# Nanobody substitutions at the interface with a ketosteroid isomerase-related protein

The target is a ketosteroid isomerase-related protein from Actinomycetes.

Target sequence: MLDHVNARPGDIDGATTTDEVRSALERYHDAVNRHDLDAVVAAFTDDGLIDCTPPPDGERYEGAAGVRALFRQLFDSDERTFETEELIVAGDRAVVRWRHHWVDAAGRPGHVRGVDVLRVRHGRIAEKLSYVKG

Starting nanobody, numbered sequentially along the chain: QVQLVESGGGLVQPGGSLRLSCAASGSVFGINRMGWYRQAPGEQRESVASMTINGRAKYADSVKGRFTISRDNAKNTVALQMNSLKPEDTAVYYCHAVQIIGSHLNHYWGQGTQVTVSS

A model of the two together, with the target as the first chain:
Amino acid sequence: MLDHVNARPGDIDGATTTDEVRSALERYHDAVNRHDLDAVVAAFTDDGLIDCTPPPDGERYEGAAGVRALFRQLFDSDERTFETEELIVAGDRAVVRWRHHWVDAAGRPGHVRGVDVLRVRHGRIAEKLSYVKG
Amino acid sequence: QVQLVESGGGLVQPGGSLRLSCAASGSVFGINRMGWYRQAPGEQRESVASMTINGRAKYADSVKGRFTISRDNAKNTVALQMNSLKPEDTAVYYCHAVQIIGSHLNHYWGQGTQVTVSS
């Protein structure tokens, strides 16, 4: 209790807790696996940033329009399932080790693994920086 | 880094059939959706048929019941069986593939193969 009274207004978002971060990511990942485009867009802040994985420096998608444009294409083509391998939360930041896995029409399994570094504000994802294991 | 090579186009009479084939080569890991678009002179390129890696197919309304898409994931090939062809099907047909790596998409296109339906 007393450990929390030294924060100045604005220094730490007092509304951002570990449970808030975990819940925001769970909602987002569930929406991704349901292919729910509106829910995915709503999971990000209005100015949310996704920085995708193409080398060397990634590719950025910004704001609700950017998030929608990216996920519309992904959901049209993506038959993969997202799975969290590990979640680490520190304040308003999170690190997710993830796996995308699939089974093709011939029954052959496939997967790819990676890491997301995220920031959450007011229960919504403000930044999602993605890295694919090389 | 993915090359798409089409084959099977040509000239056919109305009511005839053609089979298009497309093979992907190069850095083919992560190719998910493969399919076909077409473009007639003076028109925009339009989706004809596509199939995901899991076998889920989509068709344009104008070709449903006449065209059948199939793919061989082990060979990274996609084919389009076109039956009951009409003059309106005349177009350049392009193979298309979507590669997904993490949350990033790459789109690849073949050079196109002409299909002409005329008496």
């Amino acid at each position: 209790m007393l450990d929390h009274v030294n924060a100045r207004p604005g220094d730490i978002d007092g509304a951002t807790t570990t449970d808030e971060v975990r819940s925001a990511l769970e909602r987002y990942h569930d929406a991704v696996n349901r292919h729910d485009l509106d829910a995915v867009v709503a999971a990000f802040t209005d100015d949310g940033l996704i920085d995708c994985t193409p080398p060397p420096d990634g590719e950025r998608y910004e704001g609700a329009a950017g998030v929608r444009a990216l996920f519309r294409q992904l959901f049209d083509s993506d038959e993969r399932t997202f799975e969290t391998e590990e979640l680490i939360v520190a304040g308003d930041r999170a690190v997710v080790r993830w796996r995308h896995h699939w089974v093709d029409a011939a029954g052959r399994p496939g997967h790819v693994r990676g890491v997301d570094v995220l920031r959450v504000r007011h229960g919504r994802i403000a930044e999602k920086l993605s890295y694919v294991k090389g | 880094q993915v090359q798409l090579v089409e084959s099977g186009g040509g000239l056919v009479q109305p009511g005839g059939s053609l089979r298009l084939s497309c093979a992907a080569s190069g850095s083919v890991f992560g190719i998910n959706r493969m399919g076909w678009y077409r473009q007639a002179p003076g028109e925009q390129r339009e989706s004809v048929a596509s199939m995901t890696i899991n076998g889920r197919a989509k068709y344009a309304d104008s070709v449903k019941g006449r065209f059948t898409i199939s793919r061989d994931n082990a060979k990274n090939t996609v084919a389009l069986q076109m039956n009951s062809l009409k003059p309106e099907d005349t177009a350049v047909y392009y193979c298309h593939a979507v590669q997904i790596i993490g949350s990033h998409l790459n789109h690849y296109w073949g050079q196109g193969t002409q299909v002409t339906v005329s008496s």

All structures and binding effects here are predictions rather than measurements, and they may be mistaken.

## CDR3 and the CDR2 site near target W102

The first design carries I100->M in CDR3 of the starting nanobody, the initial template. I100 rests against target L74, S77 and D78. Predicted affinity falls sharply, and the template is kept. The complex cannot be modelled reliably, so contacts offer no explanation, although flexible methionine may fit this surface less well than branched isoleucine.

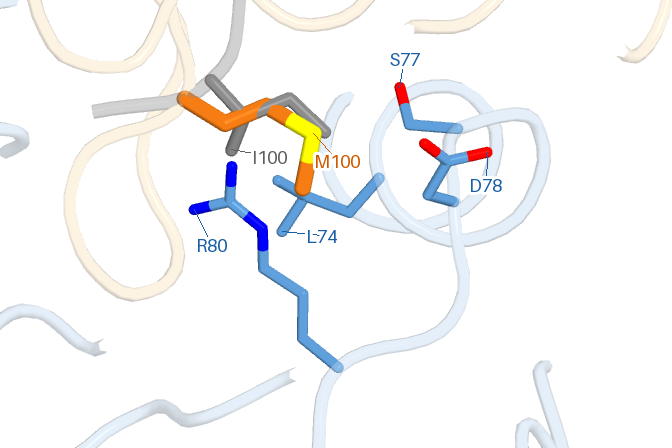
I100->M, with the old side chain in gray, the new one in orange and target L74, S77, D78 and R80 in blue. Dashes in these pictures mark polar contacts in a single prediction; a bond that most other predictions lack is treated as absent in the text.

I53->L alters a CDR2 residue whose backbone forms a hydrogen bond with that of target A105. The design ranks higher and becomes the template. L53 keeps the bond and adds contacts with target W102 and D104, probably because branching farther from the backbone brings its hydrophobic bulk within reach of the tryptophan.

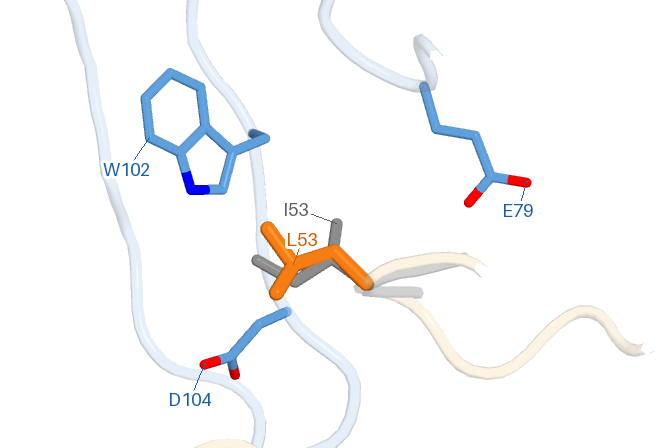
I53->L beside target E79, W102 and D104.

S103->G removes a CDR3 side chain that only grazes target C52, L70, L74, R80 and K128. Predicted affinity is much lower, and no dependable binding pose emerges. Such faint contacts hardly account for the loss; glycine may instead make the loop too flexible.

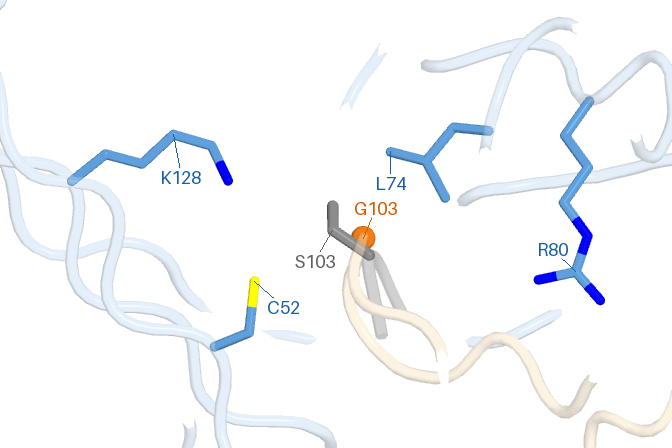
S103->G with target C52, L74, R80 and K128.

L53->V shortens the binder residue that lies against target W102 and D104 and bonds to the A105 backbone. This design is inferior by the score. V53 only brushes target D104 and A105, although binder I100 gains contact with target R80. Valine seems too short to reach the tryptophan.

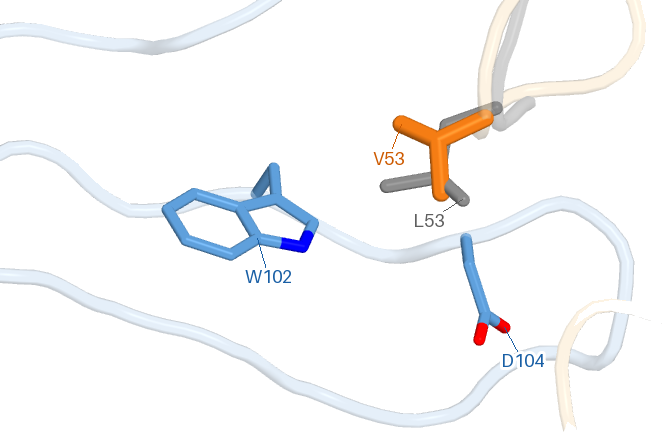
L53->V near target W102 and D104.

L53->W + S103->V + L105->F changes both loops. In the template, L53 meets target W102, D104 and A105, S103 makes only light contacts, and L105 lies on target Q73 and L74. The design ranks far lower, and its placement on the target is uncertain. The added bulk may crowd the interface, but no single substitution can be blamed.

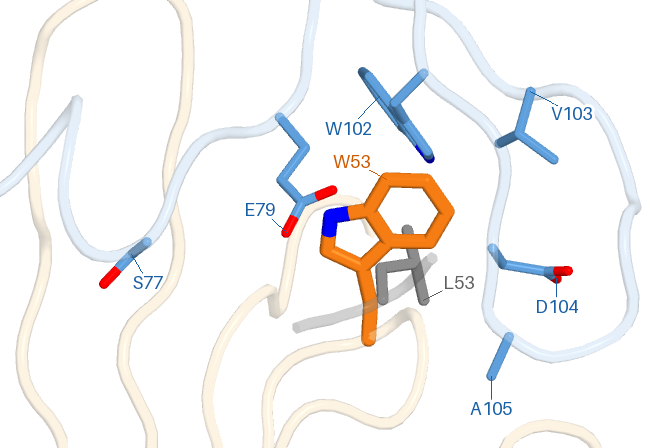
L53->W among target S77, E79, W102, V103, D104 and A105.

## Around target E79, L74 and P54

N54->S replaces a CDR2 asparagine that touches target E79 and forms a hydrogen bond with it. Predicted affinity rises, and S54 joins L53 in the template. Serine bonds to target E79 through both its backbone and its side chain, suggesting that a smaller polar residue lets the loop settle more closely around the carboxylate.

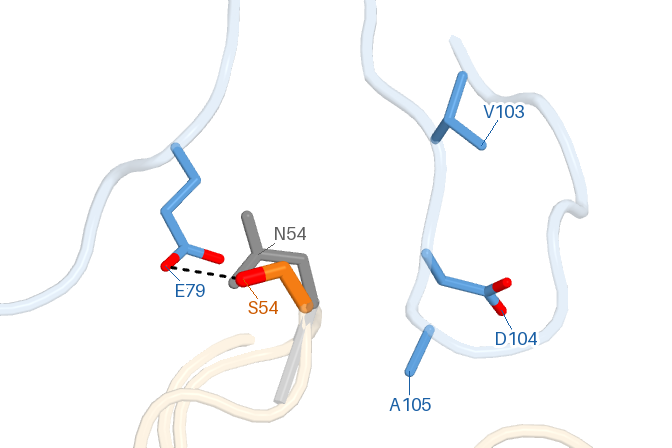
N54->S with target E79, V103, D104 and A105.

The next design combines L53->M + R56->W + G102->F. Binder L53 occupies the site by target W102, R56 forms a salt bridge with target E79, and the G102 backbone bonds to target R80. Predicted affinity falls steeply, with no reliable model of the complex. Losing the charge pair or forcing a ring into a glycine position could each be costly, but their effects are not separated.

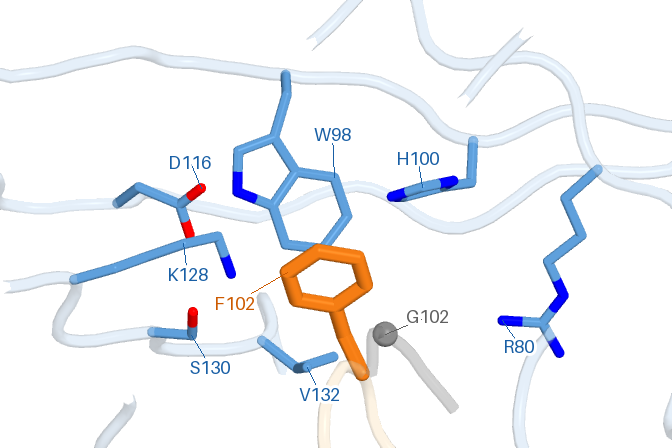
G102->F amid target R80, W98, H100, D116, K128, S130 and V132.

L105->G takes away the CDR3 side chain that covers target Q73 and L74. The result is far inferior by the score, and the binder cannot be placed with confidence. Lost hydrophobic contact with the target helix and a looser loop are both plausible causes.

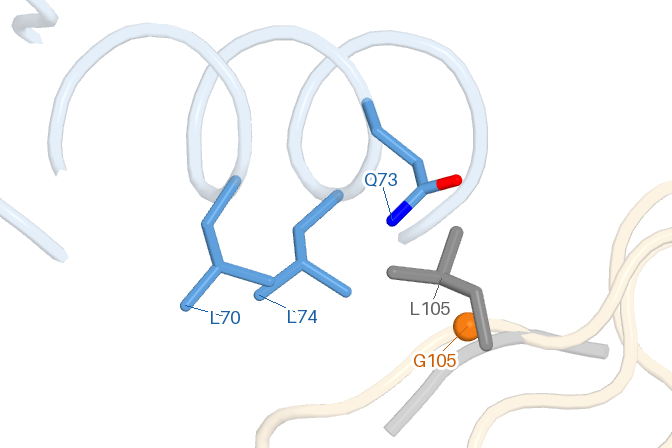
L105->G opposite target L70, Q73 and L74.

H104->N exchanges a CDR3 ring that sits against target P54 for a small amide. The design ranks lower. N104 still touches target P54 and also contacts target T53, forming a hydrogen bond to its backbone. The contacts therefore do not explain the decline, though a flat ring may suit the proline better.

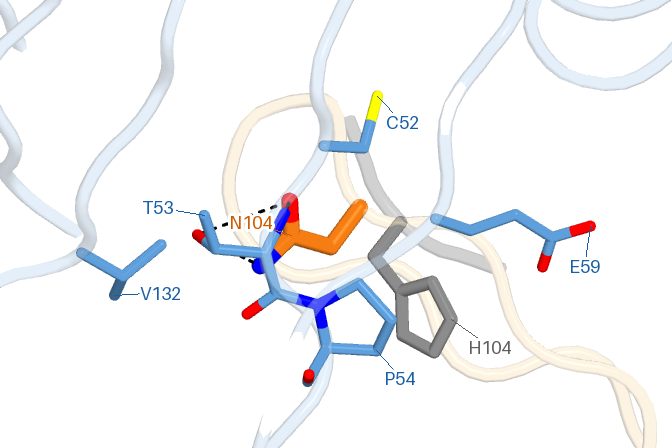
H104->N with target C52, T53, P54, E59 and V132.

R56->K + S103->T + L105->V makes conservative changes to the salt bridge with target E79, a light contact near target L74, and the packing against target Q73 and L74, respectively. Predicted affinity is about the same, and the template stands. Binder T103 now leans on target L74 and V105 keeps the leucine's partners, while K56 scarcely reaches target E79 and R33 loses its packing against target D76. Gains and losses may cancel.

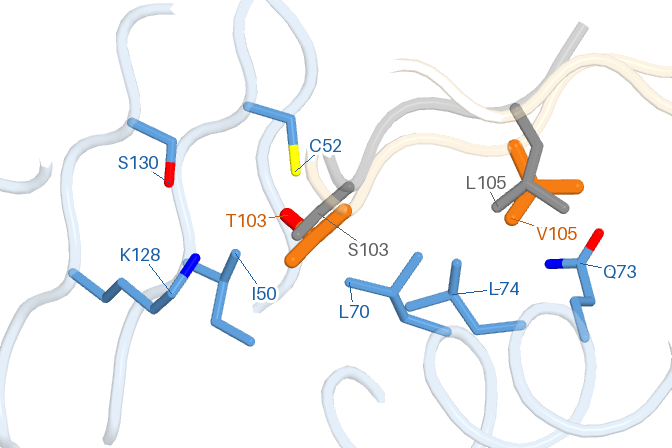
S103->T + L105->V with target I50, C52, L70, Q73, L74, K128 and S130.

I100->Y puts an aromatic ring where the template's isoleucine touches target L74, S77, D78 and R80. Predicted affinity is lower. Of those partners Y100 keeps only L74 and R80, and its backbone bonds to R80 in place of binder G102. Binder R56 and I101 gain hydrogen bonds, while R33 loses its bond to target S77. As with methionine, the likely problem is a poorer shape match than isoleucine provides.

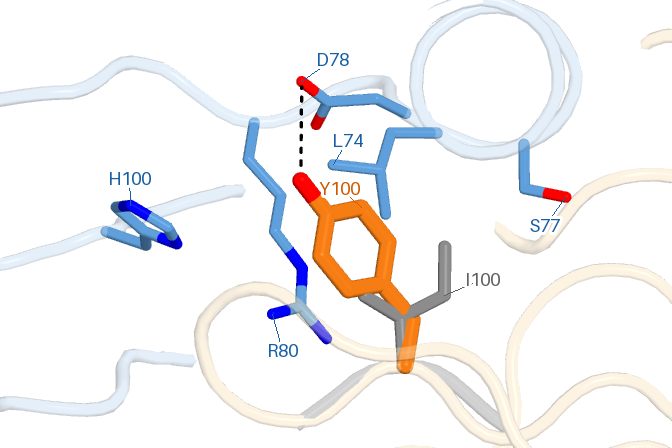
I100->Y against target L74, S77, D78, R80 and H100.

## The target A105 loop and the Q73 helix

G55->S adds a small side chain at a CDR2 position in marginal contact with target A105. The design ranks about level with the template and is not carried forward. S55 remains just as peripheral, which probably explains the tolerance, although binder R33 loses its packing against target D76.

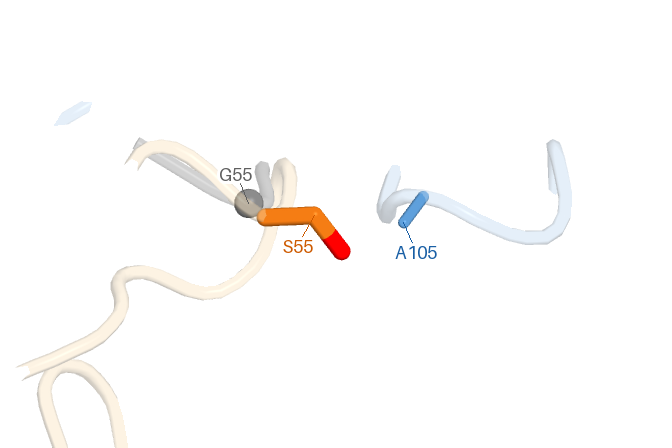
G55->S next to target A105.

L105->V, now made alone, trims the binder side chain resting on target Q73 and L74. Predicted affinity is essentially unchanged, and leucine stays. V105 retains both partners, while binder R33 loses its packing against target D76 and its hydrogen bond to S77. Together with the glycine result, this suggests that position 105 needs a hydrophobic side chain but not leucine's full length.

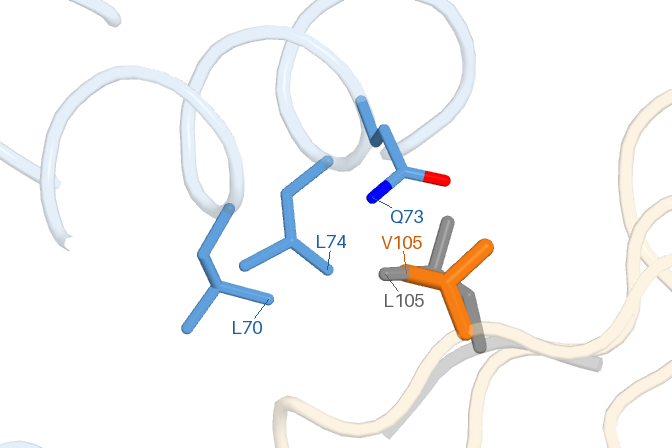
L105->V facing target L70, Q73 and L74.

L53->E introduces a charge where leucine contacts target W102 and D104 and bonds to the A105 backbone. Predicted affinity falls. E53 keeps the backbone bond and forms a hydrogen bond with target W102, which binder F29 now also touches. However, the glutamate lies against target D104, and repulsion between the acids probably outweighs these gains.

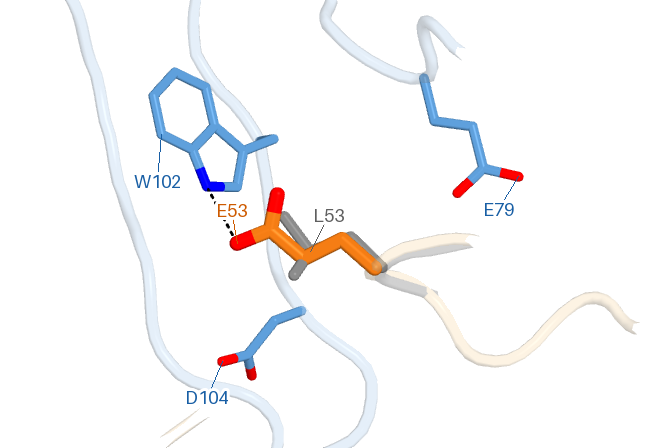
L53->E beside target E79, W102 and D104.

## CDR1 and the surfaces near target D76 and K128

R33->Y replaces a CDR1 arginine that lies against target D76, forms a salt bridge with it, and donates hydrogen bonds to its backbone and to target S77. The design ranks far lower. Y33 merely rests on S77. Binder K58 also loses its salt bridge to D76, and N32 and I100 lose contact with S77. The arginine appears to organize a polar network that neutral tyrosine cannot sustain.

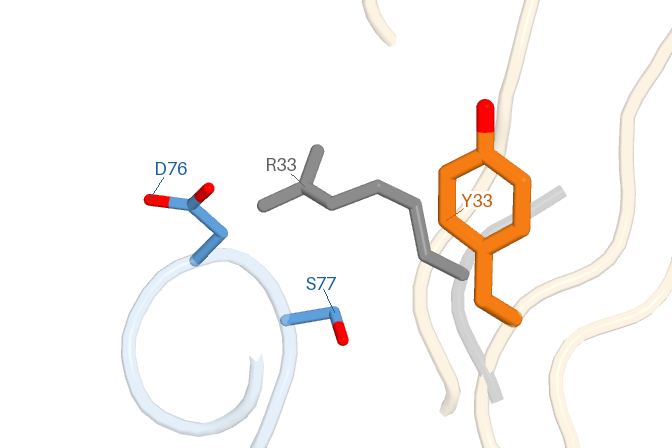
R33->Y with target D76 and S77.

F29->L + T52->F + S103->D spans all three CDRs. In the template, F29 touches target V112, T52 contacts and bonds to target E79, and S103 skims target C52, L70, L74 and K128. The design is superior by the score and becomes the template. L29 reaches target W102 as well as V112, F52 lies across target S77 and E79, and D103 meets target L74 and forms a salt bridge with K128.

Elsewhere, binder V98 and I101 gain contacts with target S77 and V112, respectively. Binder N32 leaves S77, and R33 keeps its salt bridge to target D76 but loses its other contacts with that residue. The new charge pair and broader packing may both help, but no substitution is tested alone.

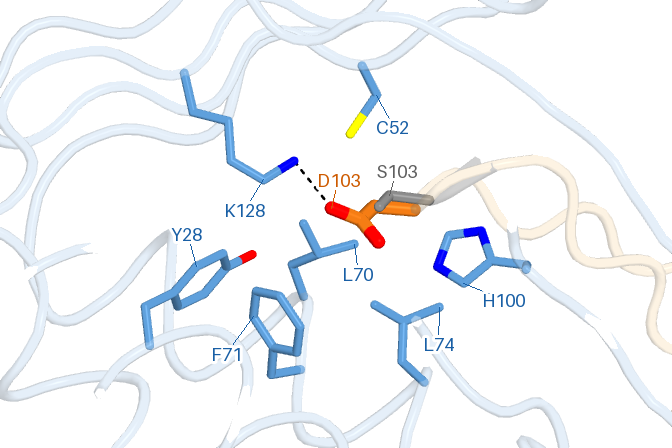
S103->D among target Y28, C52, L70, F71, L74, H100 and K128.

## The interface as a whole

The best design carries F29->L + T52->F + I53->L + N54->S + S103->D. Its predicted affinity is far higher than that of the starting nanobody, and its interface is modelled with confidence.

Final sequence: QVQLVESGGGLVQPGGSLRLSCAASGSVLGINRMGWYRQAPGEQRESVASMFLSGRAKYADSVKGRFTISRDNAKNTVALQMNSLKPEDTAVYYCHAVQIIGDHLNHYWGQGTQVTVSS

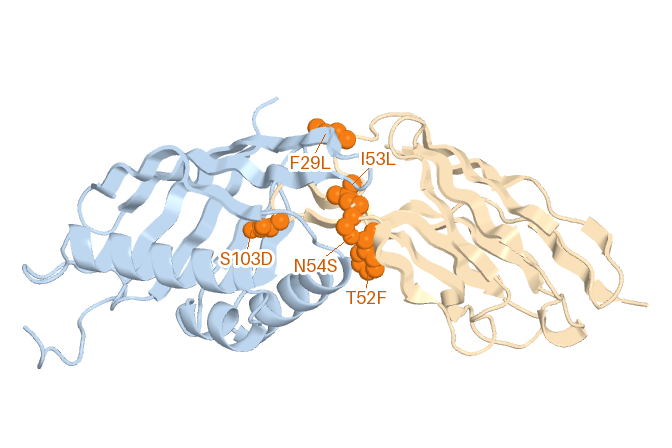
The final complex, with the target in pale blue, the binder in pale orange and side chains that differ from the start as orange spheres.

The predictions favor a binder that meets the acidic target residues D76 and E79 with positive charge and hydrogen bond donors: arginine at 33, serine at 54 and, less certainly, arginine at 56. They also favor aliphatic side chains of the appropriate shape, with leucine at 53 against target W102, isoleucine at 100 across target L74, S77, D78 and R80, and leucine or valine at 105 on target Q73 and L74. Histidine is preferred to asparagine at 104, beside target P54. Aspartate at 103, facing target K128, is supported only in combination with binder L29 and F52.

The predictions argue against glycine at binder positions 103 or 105, valine or glutamate at 53, methionine or tyrosine at 100, and tyrosine at 33. They also disfavor both combinations that introduce more than one large aromatic side chain at once.